# Reading an antibody interface with acetone carboxylase

Our target is acetone carboxylase, with this sequence: MSDVDVCSAKGCSAPATRALLWNNPRLHTPERRKAWLACPDHQGSLGSFLGSRGFLKDDVEHESGADHTV

We start from this antibody Fv, its heavy chain (HC) and light chain (LC) each numbered sequentially: VH: QVQLVQSGAEVKKPGASVKVSCKASGYNFEGEYMNWVRQATGQGLEWMGWIFPYVDDTGYAQKFQGRVTMTRNTSISTAYMELSSLRSEDTAVYYCARPLDYSVGYAFGYWGQGTTVTVSS VL: QSVLTQPPSVSAAPGQKVTISCSGSSSNIGVYYVSWYQQLPGTAPKLLIYDNNKRPSGIPDRFSGSKSGTSATLGITGLQTGDEADYYCGTNDSSDDDAFVFGGGTKLTVL

Co-folded model of the target and the binder:
Amino acid sequence: MSDVDVCSAKGCSAPATRALLWNNPRLHTPERRKAWLACPDHQGSLGSFLGSRGFLKDDVEHESGADHTV
Amino acid sequence: QVQLVQSGAEVKKPGASVKVSCKASGYNFEGEYMNWVRQATGQGLEWMGWIFPYVDDTGYAQKFQGRVTMTRNTSISTAYMELSSLRSEDTAVYYCARPLDYSVGYAFGYWGQGTTVTVSS
Amino acid sequence: QSVLTQPPSVSAAPGQKVTISCSGSSSNIGVYYVSWYQQLPGTAPKLLIYDNNKRPSGIPDRFSGSKSGTSATLGITGLQTGDEADYYCGTNDSSDDDAFVFGGGTKLTVL
């Protein structure tokens, strides 16, 4: 069994290399961070989805097992 | 015109599971949270959790952690709520509900018609 | 047992006004927007107020909302017999992972 965390895009099983940190200011306190994980192929699309809604706060490197949430 | 149409009434025995569906139309299904709310007879509204259909992202009320699973099938614009290890106190009407839009948070402007789930021995 | 406290019932005559309170805390009403819902007997809830004091399209202006500190209030003027229903406040709670919570509900009787 691999310890590799996989991309959050529906149907994707590629290893995640990025974490997209996001916050919906209507649902979360300002310091709260949720994370979607992205492979290289889905980094752009997941980021654009969050960014177009004003939710995207950061895009950081992801290593297996890291927890970016606050 | 936004519509949320839920599956029909269910009768279950204690210990079983139930899966309620909510078919959405009239909007971009992946773009909005879907929430589930229940109400036991003569009781108040109880929020159960949400799913964000664009990915498999969910958040569950602590009371239901470990017993509830919220899923969706985006190809047919349908959300699902499954509740396991049913008990008599899970007897309720179950609603799906959607915010007015993502920018107003949990302001639930659209509701399904409700699905009655009865848990009896 | 909701963290948002509403009176169990209120009543008033047709044509009168009524207010329904919703008491919370700094982890919910104090920092988040409040919404209000009407539930007529045998029906799904209906959104009356969002963002503390805004009405969605189709809600008459005799329904109003306000928020002060850790409390919110729904106001209904010109009461009609059709307003007889259960009313719920709702908001997020940061102490519970920003989960949503409804108030316990208030039954309005129009006498």

Every structure and outcome here is a computer prediction, not a measurement.

## The light-chain loops and CDR-H2

Let's begin with LC D98M. This CDR-L3 aspartate rests against target Leu27 and His28 and forms a salt bridge with Arg32. The predicted verdict is a severely impaired binder. The variant has no reliable pose, so we can only infer that this basic patch needs a negative partner. The start remains our working design.

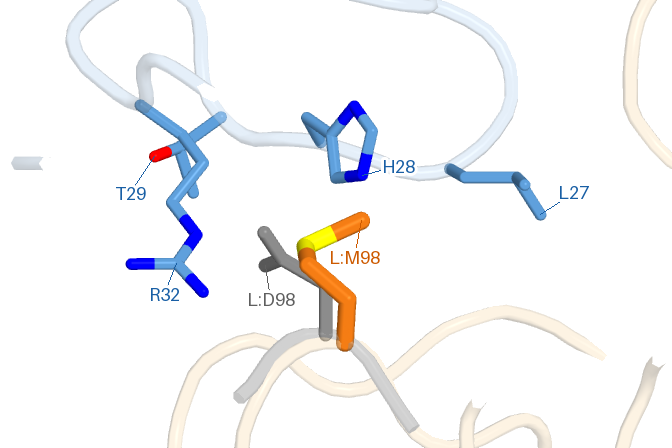
LC D98M beside target Leu27, His28, Thr29 and Arg32, with the old side chain gray, the new one orange and the target's residues blue. These views use one predicted model apiece and draw its polar contacts as dashes; the text goes by what most predictions agree on, which may be fewer bonds.

Next is HC Y54N, in CDR-H2, where tyrosine lies against target Trp36, Leu46 and Phe49. Judged against the working design, it brings no real change in predicted binding. Asparagine gives up that packing, but backbone hydrogen bonds join it to target Lys10, and HC Asp56 to target Ser8, perhaps compensating. We keep tyrosine.

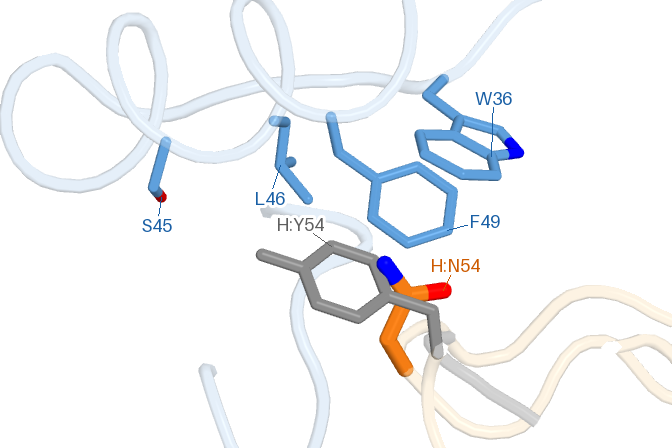
HC Y54N with target Trp36, Ser45, Leu46 and Phe49.

Now take LC Y32F, in CDR-L1, whose tyrosine hydrogen-bonds to the backbone of target Thr29. What this does, basically, is boost predicted binding. Phenylalanine settles against target Leu27 and His28, suggesting that ring packing is worth more here than the hydroxyl's bond. We carry it forward.

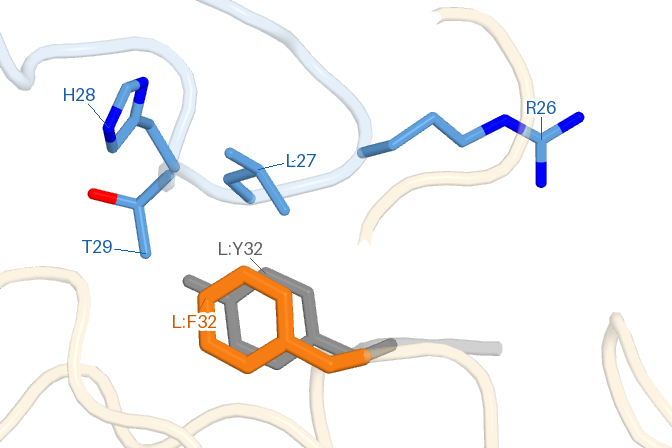
LC Y32F with target Arg26, Leu27, His28 and Thr29.

HC V55F replaces a valine tucked against target Ser8 and Trp36. This variant is expected to bind far less strongly. No convincing complex emerges; plausibly, a space that suits valine cannot hold a phenyl ring.

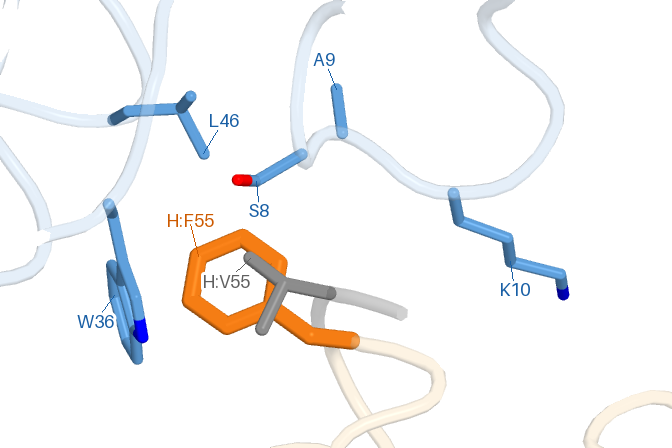
HC V55F among target Ser8, Ala9, Lys10, Trp36 and Leu46.

## The heavy-chain aromatics

Over in CDR-H3, HC Y102N removes a ring that leans on target Arg53 and Phe55. Against the working design, it loses on predicted affinity. Asparagine finds no lasting partner, and HC Glu30 loses its salt bridge to target Lys10, although LC Phe32 reaches target Thr29. A small amide probably cannot replace a flat ring against arginine and phenylalanine.

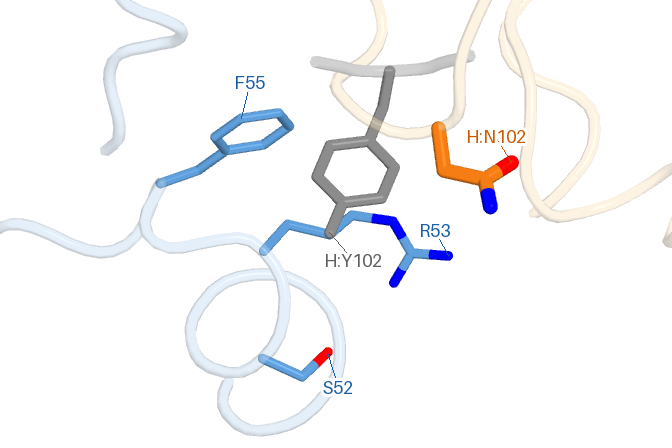
HC Y102N with target Ser52, Arg53 and Phe55.

HC Y54M returns us to the tyrosine on target Trp36, Leu46 and Phe49. The computed verdict is an equivalent binder. Methionine still touches target Leu46 and Phe49 and adds a backbone bond to Lys10. HC Val55 and Tyr102 gain packing, while HC Tyr33 leaves target Leu27. These changes seem to cancel, and tyrosine stays.

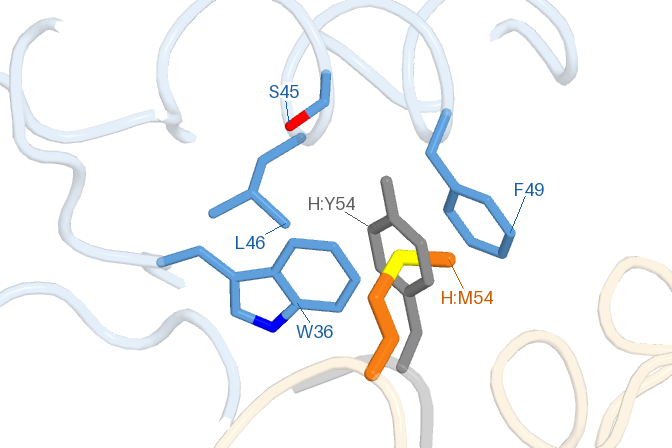
HC Y54M with target Trp36, Ser45, Leu46 and Phe49.

What about HC Y102D, an acid replacing the ring on target Arg53 and Phe55? Compared with the working design, it gives diminished modelled binding. You might expect a salt bridge to target Arg53, but aspartate only grazes Arg26. HC Leu100 and Tyr106 pick up target Arg26 as LC Tyr33 releases it, and bonds to target Lys10 and Trp36 disappear. Charge is apparently no substitute for the ring.

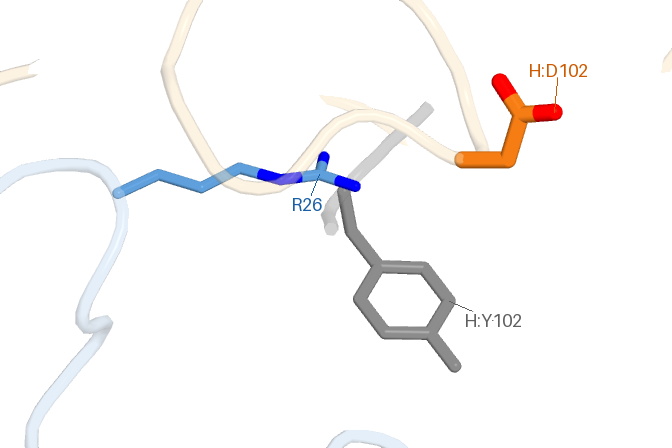
HC Y102D near target Arg26, with the old binder overlaid on the new pose.

HC Y106W enlarges a CDR-H3 ring that sits on target Leu27. The effect, basically, is stronger predicted binding. Tryptophan covers the same leucine, and HC Tyr33 gains a hydrogen bond to target Asn24. The broader ring may bury the leucine better and steady its loop. This mutation joins the working design.

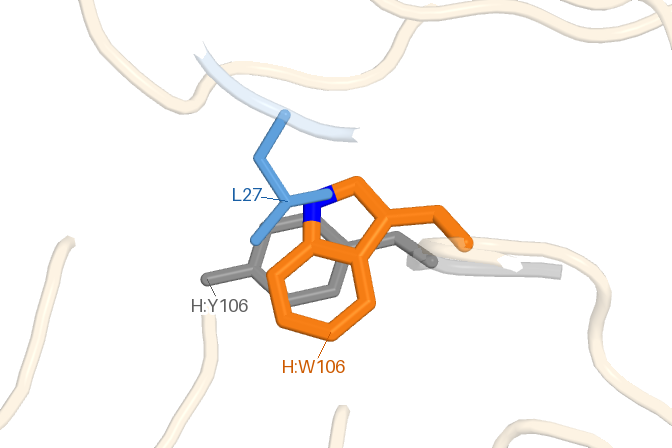
HC Y106W with target Leu27.

HC F52R changes a phenylalanine that now meets target Trp36, Phe49 and Phe55. The variant is predicted to bind much less strongly. It cannot be placed with confidence, but burying a charge in that aromatic cluster is the likely cost.

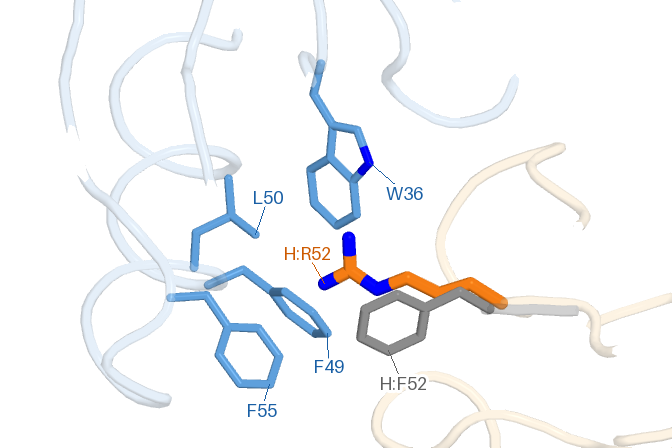
HC F52R overlaid on the earlier design's pose, with target Trp36, Phe49, Leu50 and Phe55.

In CDR-H1, HC Y33L replaces the tyrosine that bonds to target Asn24 and touches Leu27. It loses to the working design on computed affinity. Leucine holds no stable contact, and LC Asp98 shifts its salt bridge from target Lys34 back to Arg32. Presumably this position needs tyrosine's reach, its hydroxyl, or both.

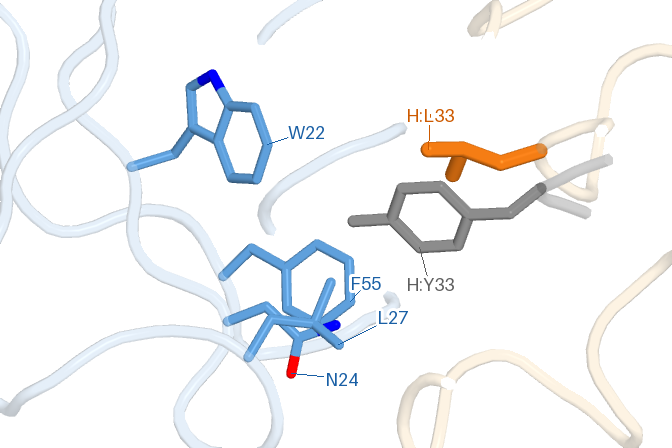
HC Y33L with target Trp22, Asn24, Leu27 and Phe55.

The next round is HC Y54D, again at the ring on target Trp36, Leu46 and Phe49. The predicted verdict is an impaired binder. The backbone bonds we saw with asparagine return, and HC Arg72 meets target Lys10, but HC Tyr33 lets go of target Asn24 and Leu27. Since neutral replacements are tolerated, albeit in earlier designs, the likely trouble is charge beside a hydrophobic patch.

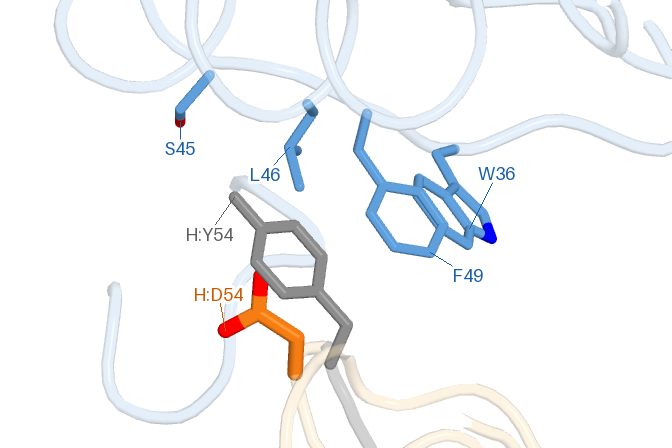
HC Y54D with target Trp36, Ser45, Leu46 and Phe49.

## The target's Leu27 loop and aromatic face

LC F32W revisits the phenylalanine lying on target Leu27 and His28. Judged against the working design, it confers improved predicted binding. Tryptophan spans target Arg26, Leu27, His28 and Thr29, while LC Asn92 loses its packing on that leucine. As with phenylalanine, covering more of the loop seems to pay. We keep the tryptophan.

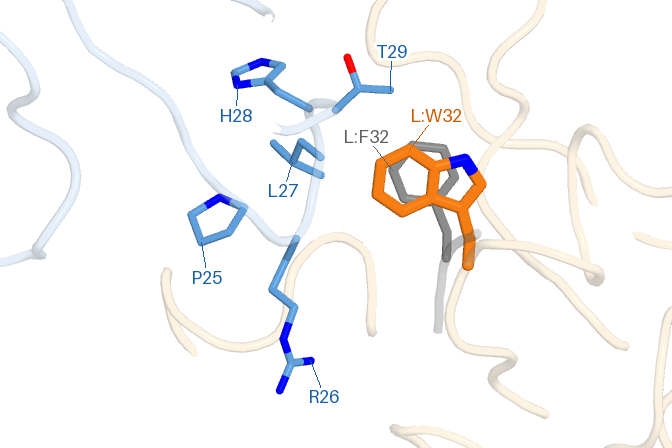
LC F32W along target Pro25, Arg26, Leu27, His28 and Thr29.

HC Y102M puts a flexible hydrophobic chain where tyrosine meets target Arg53 and Phe55. What it does is reduce predicted binding. Methionine keeps both partners, adds target Phe49 and makes a backbone hydrogen bond to Asn24. Yet HC Gly31, Tyr33 and Phe52 lose their holds on target Arg53, Asn24 and Phe55, respectively. Taken with asparagine and aspartate, this suggests that tyrosine also helps position its neighbors.

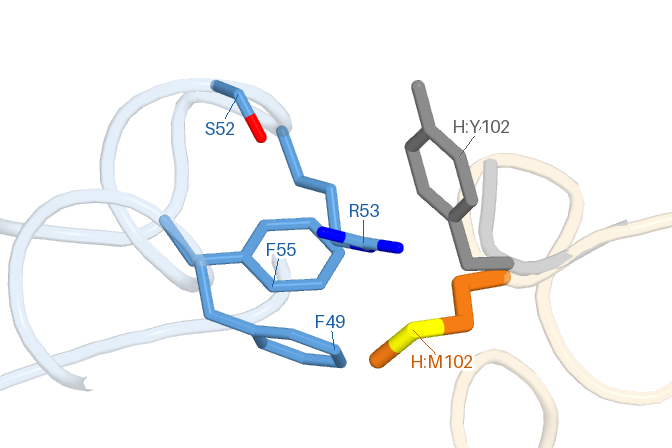
HC Y102M with target Phe49, Ser52, Arg53 and Phe55.

HC G31D adds a side chain where glycine makes a backbone hydrogen bond to target Arg53. The variant is expected to bind about as strongly. Aspartate forms a salt bridge with that arginine instead, perhaps an even exchange once you count the cost of shedding water. Glycine stays.

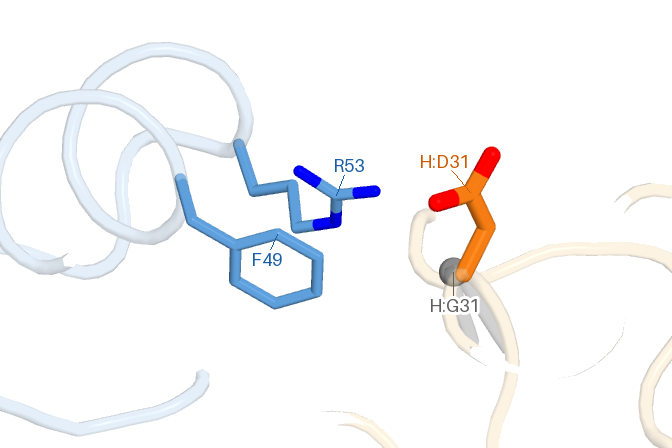
HC G31D with target Phe49 and Arg53.

Now consider HC V55W, at the valine beside target Ser8 and Trp36. Against the working design, it loses heavily on predicted affinity. As with phenylalanine, there is no trustworthy pose, which supports the idea that room here is limited.

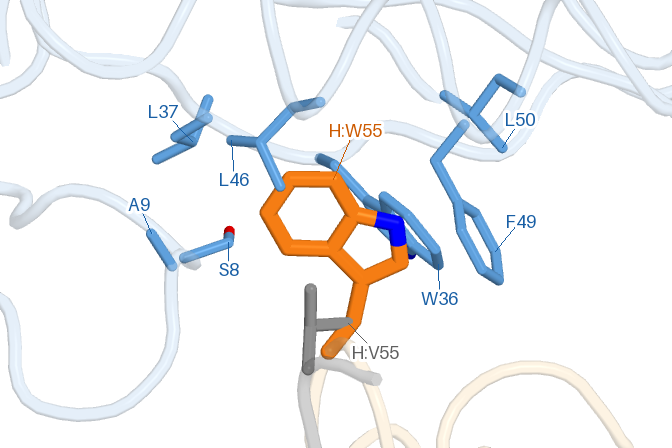
HC V55W overlaid on the earlier design's pose, with target residues including Ser8, Trp36, Leu46 and Phe49.

## Around target Arg26

LC D51R, in CDR-L2, reverses the charge of an aspartate paired with target Arg26. The computed verdict is a greatly impaired binder. We have no dependable structure, but turning a salt bridge into repulsion would explain it.

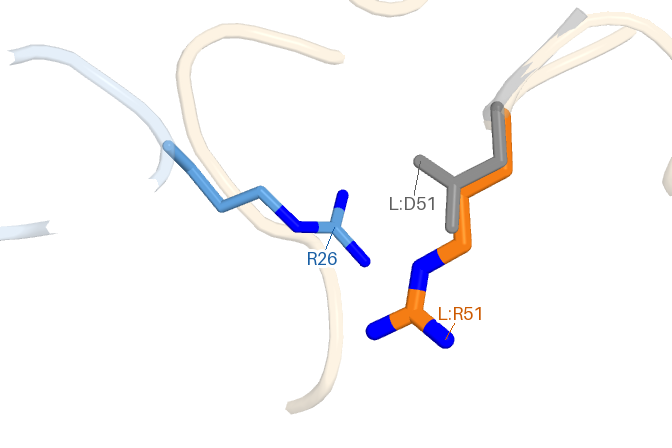
LC D51R overlaid on the earlier design's pose, with target Arg26.

LC Y33R replaces a tyrosine resting on that same target arginine. Relative to the working design, predicted binding is essentially unchanged. The new arginine still lies against target Arg26 despite their like charges. Arginines can stack, and LC Asp51 may soften the repulsion. We retain tyrosine.

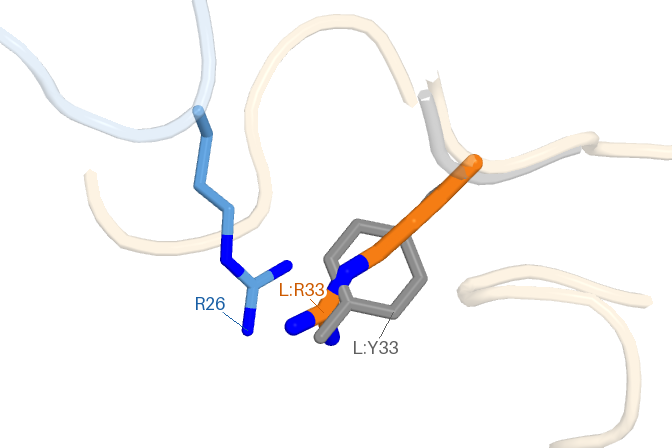
LC Y33R with target Arg26.

LC N92S shortens a CDR-L3 asparagine that now only brushes target Arg26 and Leu27. Basically, it leaves modelled binding as it was. Serine skims the same residues, so neither side chain seems to contribute much. Asparagine stays.

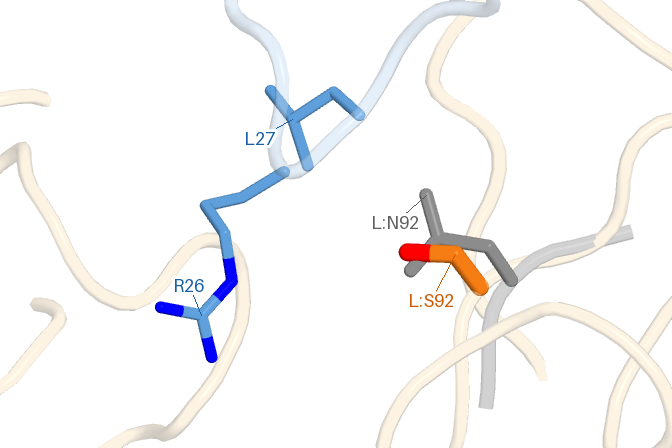
LC N92S with target Arg26 and Leu27.

## The whole interface

The best design carries HC Y106W/LC Y32W, the latter reached by way of phenylalanine, and is predicted to bind far better than the start.

Here is its sequence: VH: QVQLVQSGAEVKKPGASVKVSCKASGYNFEGEYMNWVRQATGQGLEWMGWIFPYVDDTGYAQKFQGRVTMTRNTSISTAYMELSSLRSEDTAVYYCARPLDYSVGWAFGYWGQGTTVTVSS VL: QSVLTQPPSVSAAPGQKVTISCSGSSSNIGVWYVSWYQQLPGTAPKLLIYDNNKRPSGIPDRFSGSKSGTSATLGITGLQTGDEADYYCGTNDSSDDDAFVFGGGTKLTVL

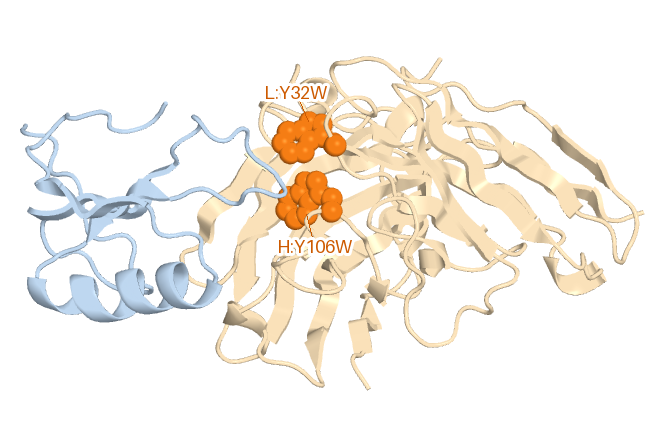
The final complex, with the target pale blue, the binder pale orange and side chains that differ from the start as orange spheres.

So what does this target want? The predictions favor broad aromatic rings around its Leu27 loop: tryptophan at LC 32 and HC 106, with HC Tyr33 reaching target Asn24. They favor acids facing its basic residues, with LC Asp51 at target Arg26 and LC Asp98 near target Arg32 and Lys34. On its aromatic face, they favor HC Phe52, HC Tyr102 and the compact HC Val55.

There appears to be some freedom at HC 31, LC 33 and LC 92, and for neutral residues at HC 54. The predictions argue against bulky rings at HC 55, arginine at HC 52, aspartate at HC 54, removing either of those light-chain acids, and giving up the tyrosines at HC 33 and HC 102.